Mutating a minibinder against a bacterial tissue inhibitor of metalloproteinase

The surface covered by the binder had two neighbouring parts: a set of strands bearing aliphatic side chains, a tyrosine and lysines, and a group of loops mixing glycine and asparagine with hydrophobic residues. It belonged to a bacterial tissue inhibitor of metalloproteinase, of which the sequence used may be a single domain.

Target sequence: MKKILFLFFIFCNLITFSCNCRERDFNEEIKNSNLIFVGKVINLSIIKIDPKNKLEFNVPLYYKKVEFLIEKIYKGKRKCETIIIYTGLGNGDCGFNFIINTSYIVYCDKKNKDFNSNVFDKVRNFYYTSICNRTCLFNSSEEKLLNEKFFN

Starting minibinder, 93 residues: MKKEKKVTLEELIEIISSEKDPFLIILVYDENGNQPKSVIEQEAGDPEEVKKLIEKVREKYKGNAIEIHILLPNGKQLLVQISPEGEMTVVEV

Folding the sequences together gives this model.
Amino acid sequence: MKKILFLFFIFCNLITFSCNCRERDFNEEIKNSNLIFVGKVINLSIIKIDPKNKLEFNVPLYYKKVEFLIEKIYKGKRKCETIIIYTGLGNGDCGFNFIINTSYIVYCDKKNKDFNSNVFDKVRNFYYTSICNRTCLFNSSEEKLLNEKFFN
Amino acid sequence: MKKEKKVTLEELIEIISSEKDPFLIILVYDENGNQPKSVIEQEAGDPEEVKKLIEKVREKYKGNAIEIHILLPNGKQLLVQISPEGEMTVVEV
């Protein structure tokens, strides 16, 4: 029994949950995105969300808080030189792996809900991205598609 | 713009040596660097415990990119990145 439980525990630790994304075409992504920009990652930190809301249970939530230096905006309004985008941690939540000092093309959804964090009290409106968005490492092919869509 | 600083493990431990109760979130990425395959949350009571944990993770996940977020009680965070080749850099966030 001890060996069977040990093997079961090891087997459970080897089971990984991958993110499943619905395929999106370019035009659908453009239509659904609230913000599309090119930016360089200048800061990357983690926020802990306290689930004190009665709809959120006793499991703490973590998000990556990613600050970008904006290089170009295709959709949305530029209010500052920098912008904060949120994504998941990547453990089953489809979080995008950003690398500091690296440039990306970022497609964001705007989310409207109360959002408590240990960094700021509440974030009612925030931009979110994931590996299910067309967000990607900066590349000339995607840039060309965006340029043709927005500037021609 | 924040600059990455190449460090040894010993240098990293010196940077946090005055801090109490660092909290670590360790992300281990797949071979393509796209998605974490492991997330390890660890409260460490002192720098020696942090050192042992990082040594264990580096040995277990040799060849994988590793990202470590060190959350400190004063609200500061350090971002530590370990390349698949084992090179370690730190960024104060």

Initially, the binder's Ile25, Glu41, His69, Gln77 and Leu79 lay against the target's strands, and its Tyr29 and Glu67 engaged target Lys64. Binder Gly33, Gln35, Pro36 and Val39 met the target's loops.

All structures and binding effects described here came from computation rather than measurement. Each candidate was made from, and compared with, the best design so far, called the reference. Mutations were always in the binder.

1. Glutamine 81, in the fourth strand, was changed to asparagine, and valine 93, the last residue, to glutamine. The former had grazed target Ile99 and Ile100, and the latter had rested on target Asn43. The change was predicted to destabilize binding, and the starting design remained the reference. No reliable bound structure emerged, so contacts could not explain the loss.

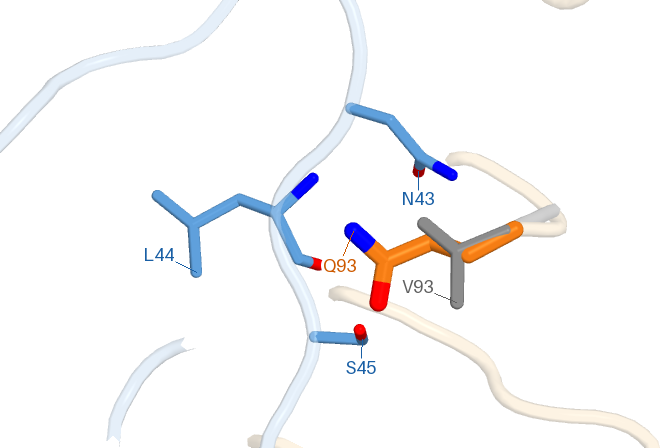
Valine 93 to glutamine, overlaid on the reference pose near target Asn43, Leu44 and Ser45, with the old side chain gray, the new one orange and target residues blue. Each close-up shows one of several predicted models, with close polar atoms joined by dashes; the discussion ignores those that don't recur across predictions.

2. Methionine 1 to phenylalanine was paired with isoleucine 25 to glycine. Met1 had brushed target Ile42, while Ile25, in the first strand, had packed against target Ile46 and Tyr62. The modelled interaction lost strength against the reference, and the pair was dropped. The binder could not be placed with confidence. Glycine removes hydrophobic surface and suits strands poorly, making it the likelier cause.

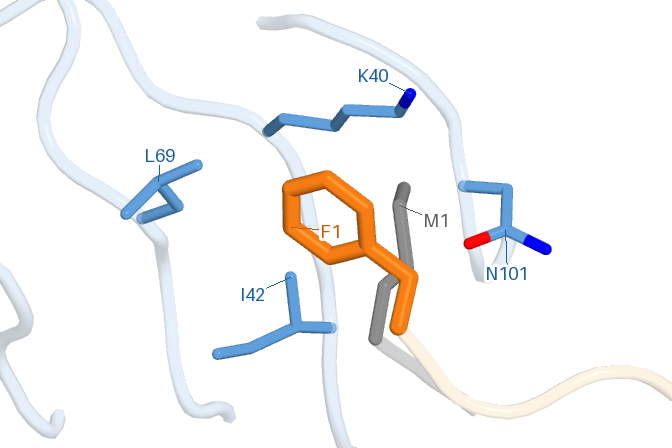
Methionine 1 to phenylalanine, with target Lys40, Ile42, Leu69 and Asn101.

3. Glutamate 41 to isoleucine accompanied glutamine 81 to asparagine. Glu41, in the second strand, had leaned on target Tyr62, and Gln81 had just reached target Ile99 and Ile100. Against the reference, this candidate lost on predicted affinity and was discarded. Its placement was uncertain. Asn81 had now appeared in two weaker candidates, which cast suspicion on it, although it was never tested alone.

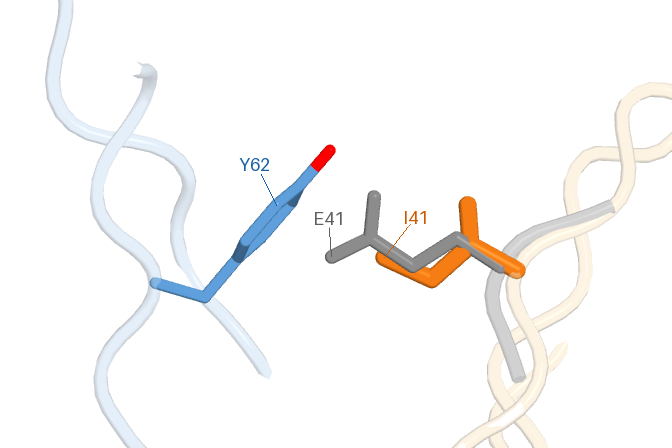
Glutamate 41 to isoleucine, overlaid on the reference pose beside target Tyr62.

4. Isoleucine 25 to valine shortened the side chain lying on target Ile46 and Tyr62, while glycine 33 to alanine altered a loop residue whose backbone hydrogen-bonded to target Asn97. The computed verdict was a loss, and the reference stood. There was no dependable pose to inspect. Glycine allows backbone angles that alanine disfavours, so the loop may have been strained.

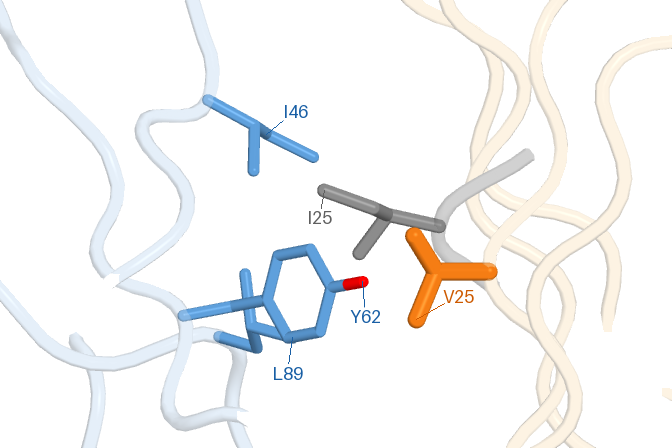
Isoleucine 25 to valine, with target Ile46, Tyr62 and Leu89.

5. Phenylalanine 23, in the first strand, was mutated to glutamate, and asparagine 34, in a loop, to glutamine. They had made only glancing contact with target Tyr62 and Asn97, respectively. The change was predicted to stabilize binding greatly, and this candidate became the reference. Glu23 formed a salt bridge with target Lys48. Gln34 packed against target Phe96, Asn97 and Ile131 and hydrogen-bonded to the Asn97 backbone, while binder Glu4 and Val91 lost their packing on target Ile100. A complementary charge and a longer amide side chain were both plausible contributors, but their shares could not be separated.

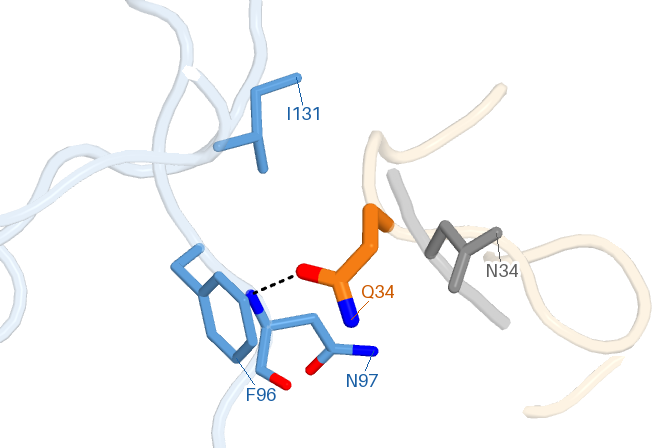
Asparagine 34 to glutamine, with target Phe96, Asn97 and Ile131.

6. Methionine 1 to glutamine and glutamate 4 to tryptophan both fell in the amino-terminal loop. In the new reference, Met1 lay against target Ile42 and Glu4 skimmed target Ile100. The modelled interaction kept about the same strength, and neither mutation was adopted. Gln1 made no lasting contact, but Trp4 settled on target Ile100 and binder Lys2 on target Asn43. These contacts apparently either balanced the lost one or mattered little.

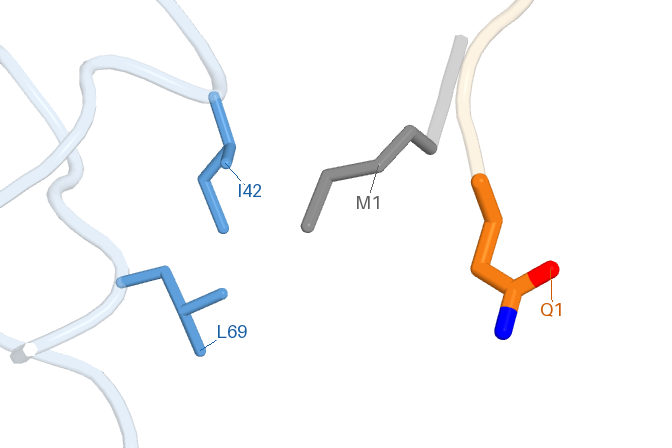
Methionine 1 to glutamine, with target Ile42 and Leu69.

7. Isoleucine 25 to valine was combined with glutamate 67 to arginine. Ile25 had touched target Ile46 and Tyr62, and Glu67, in the third strand, had formed a salt bridge with target Lys64. Against the reference, the candidate lost heavily on predicted affinity and was set aside. No trustworthy pose was found. Arginine would put a positive charge beside the target lysine, a more probable cause than the small trim at position 25.

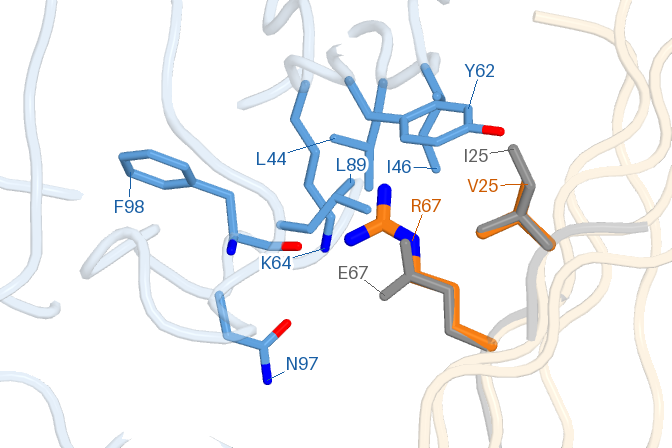
Glutamate 67 to arginine and isoleucine 25 to valine, overlaid on the reference pose near target Ile46, Tyr62, Lys64 and Asn97.

8. Glutamine 34 to glutamate and glutamine 35 to valine changed adjacent loop residues. Gln34 had engaged target Phe96, Asn97 and Ile131, and Gln35 had also rested on Ile131. The prediction was a loss, so both glutamines stayed. Glu34 only grazed target Asn97, without the backbone hydrogen bond, and Val35 scarcely reached target Gly90. A new hydrogen bond from binder Tyr29 to target Asn97 seemingly could not offset the loop's looser fit.

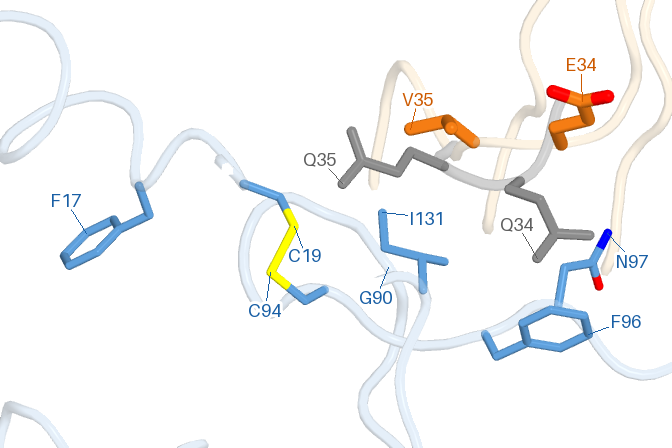
Glutamine 34 to glutamate and glutamine 35 to valine, with target Gly90, Phe96, Asn97 and Ile131.

9. Glutamate 41 to isoleucine was joined by histidine 69 to phenylalanine. Glu41 had lain against target Tyr62, and His69, in the third strand, against target Ser45 and Ile46. The change was computed to stabilize binding, and both mutations passed into a new reference. Ile41 kept the tyrosine contact, while Phe69 spread across target Leu44, Ser45, Ile46 and Lys64. Binder Leu71 and Gln77 gained packing on target Ile46 as binder Ile25 lost it, and Leu71 also reached target Lys48. Nonpolar side chains probably suited this largely hydrophobic patch better, though neither mutation was isolated.

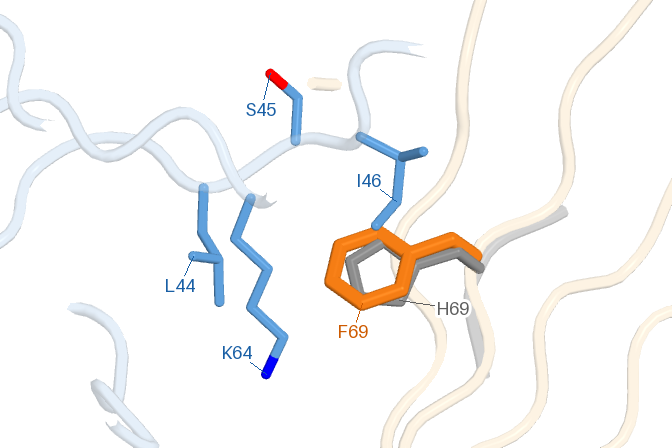
Histidine 69 to phenylalanine, with target Leu44, Ser45, Ile46 and Lys64.

10. Isoleucine 25 to valine was tried with asparagine 32 to glycine. Ile25 now rested on target Tyr62, and the loop residue Asn32 had no consistent partner. The predicted interaction roughly kept the strength of the reference, which was retained. Val25 touched target Ile46 and Tyr62, Gly32 stayed out of contact, and binder Lys2 met target Asn43. Valine thus seemed adequate here, suggesting that its companion mutations had weakened candidates 4 and 7, although those had different backgrounds.

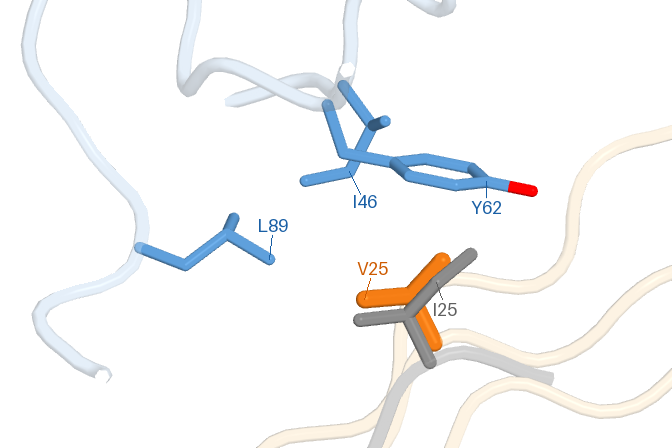
Isoleucine 25 to valine, beside target Ile46, Tyr62 and Leu89.

11. Glutamine 34 was changed to methionine and valine 93 to serine. Gln34 had packed against target Phe96 and Asn97 and bonded to the latter's backbone, while Val93 had covered target Leu44 and Ser45. Against the reference, the candidate about tied on predicted affinity and was not kept. Met34 lay against target Phe96, Asn97 and Ile131 without the hydrogen bond, and Ser93 merely brushed target Asn43. Packing by a long, uncharged side chain may have been enough at position 34, and the terminal valine appeared dispensable.

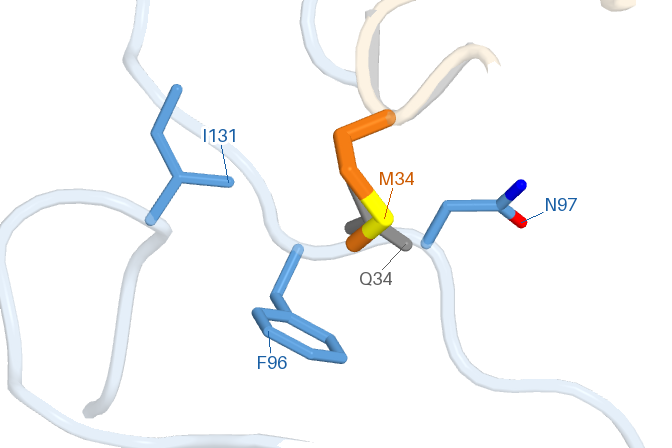
Glutamine 34 to methionine, with target Phe96, Asn97 and Ile131.

12. Glutamate 4 to valine came with phenylalanine 69 to glutamine. Glu4 had lightly touched target Ile100, whereas Phe69 had spanned target Leu44, Ser45, Ile46 and Lys64. The computed verdict was a large loss, leaving the reference unchanged. Val4 remained marginal, and Gln69 retained only target Ile46. Despite some new contacts elsewhere, binder Leu71 left Ile46, and binder Gln34 lost target Phe96 and its backbone bond to target Asn97. Removal of the aromatic ring was the likelier cause, since position 4 had tolerated tryptophan.

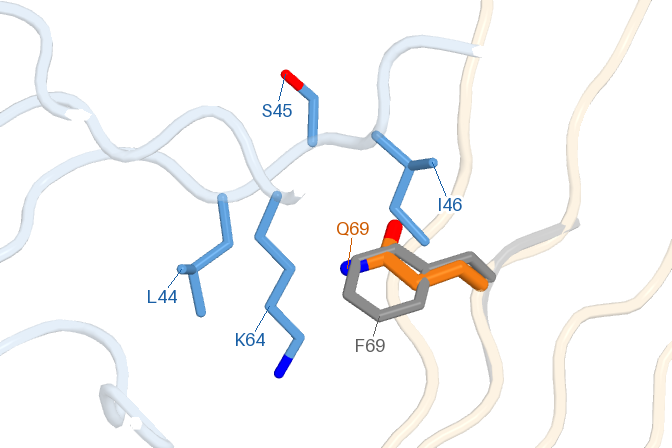
Phenylalanine 69 to glutamine, with target Leu44, Ser45, Ile46 and Lys64.

13. Isoleucine 25 was mutated to lysine and serine 38 to proline. Ile25 had leaned on target Tyr62, while Ser38, in the second strand, had made no regular contact. The change was predicted to destabilize binding severely and was rejected. Lys25 lay on target Ile46 instead, and Pro38 touched target Asn91. Binder Leu27 lost target Leu89, and binder Gln34 again lost target Phe96 and its hydrogen bond. A charge among hydrophobic residues, a strand distorted by proline, or both could have been responsible.

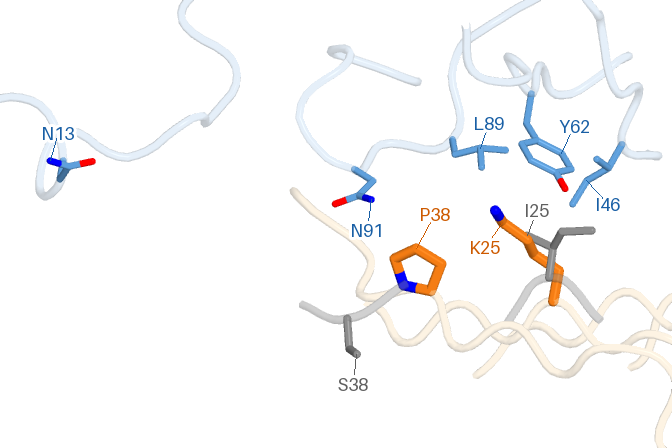
Isoleucine 25 to lysine and serine 38 to proline, with target Ile46, Tyr62, Leu89 and Asn91.

14. Leucine 27 to arginine, in the first strand, was paired with isoleucine 41 to methionine. The old side chains had packed against target Leu89 and Tyr62, respectively. The modelled interaction lost much strength against the reference, which stayed in place. Arg27 still touched Leu89 and hydrogen-bonded to its backbone, but Met41 had no stable contact. Binder Phe69 and Leu71 also parted from target Lys64 and Lys48. The loss may have reflected poorer packing, or the cost of a positive charge beside a leucine.

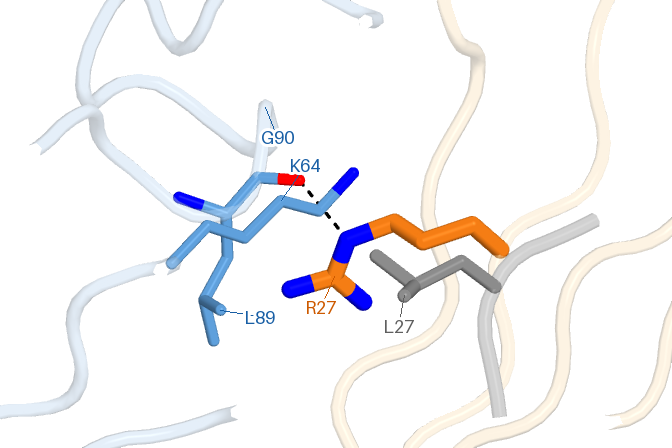
Leucine 27 to arginine, with target Lys64, Leu89 and Gly90.

15. Methionine 1 was changed to isoleucine and isoleucine 40, in the second strand, to phenylalanine. Met1 had skimmed target Lys40, Ile42 and Asn101, and Ile40 had had no persistent target partner. The predicted verdict was neutral, and the reference was kept. Ile1 grazed target Lys40 and Asn101, and Phe40 target Cys12 and Asn13. Binder Lys2 gained target Asn43, while binder Gly33 lost its bond to target Asn97. These exchanges probably had little net effect.

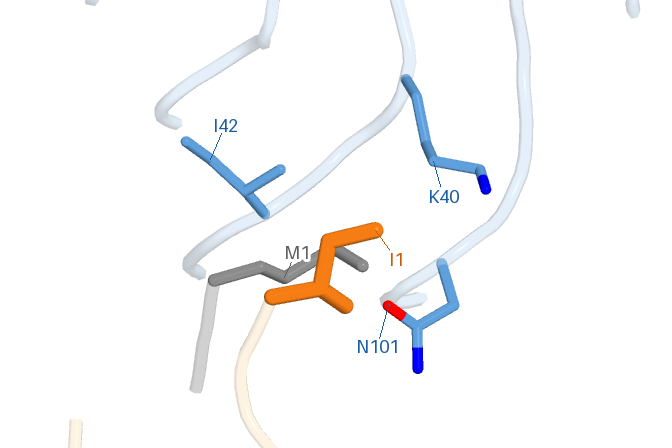
Methionine 1 to isoleucine, with target Lys40, Ile42 and Asn101.

The best design overall was candidate 9, which carried phenylalanine 23 to glutamate, asparagine 34 to glutamine, glutamate 41 to isoleucine and histidine 69 to phenylalanine. Its predicted binding was far better than that of the starting design, and its interface was modelled with confidence.

Final sequence: MKKEKKVTLEELIEIISSEKDPELIILVYDENGQQPKSVIIQEAGDPEEVKKLIEKVREKYKGNAIEIFILLPNGKQLLVQISPEGEMTVVEV

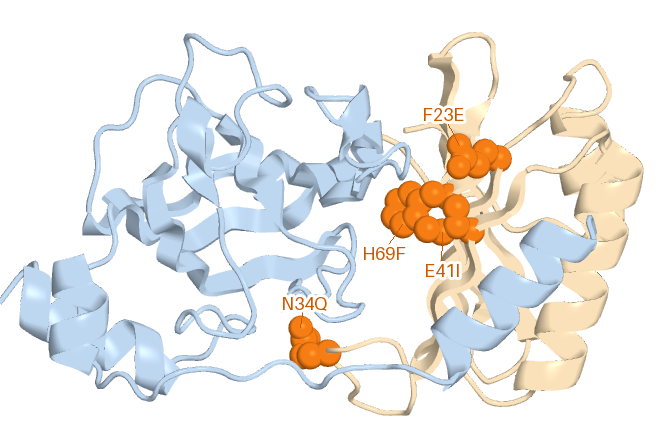
The whole final complex, with the target pale blue, the binder pale orange and side chains that differ from the start as orange spheres.

Against this target, the predictions favoured a hydrophobic binder sheet supported by acidic residues. An aromatic ring at binder position 69, assisted by Leu71, Gln77 and Leu79, covered the target strand from Leu44 to Ile46. Branched aliphatic residues at positions 25 and 41 met target Tyr62, and leucine at 27 met target Leu89. Glutamates at 23 and 67 paired with target Lys48 and Lys64. Opposite the target's loops, the preferred binder had glycine at 33, a long uncharged side chain such as glutamine or methionine at 34, and glutamine at 35. Changes at the chain ends offered no predicted gain.

Because mutations came in pairs, the cautions remained inferences. The predictions argued against positive charge at binder positions 25, 27 and 67, glutamate at 34, glutamine at 69 and asparagine at 81, and against putting glycine at 25 or proline at 38 into the binder's strands.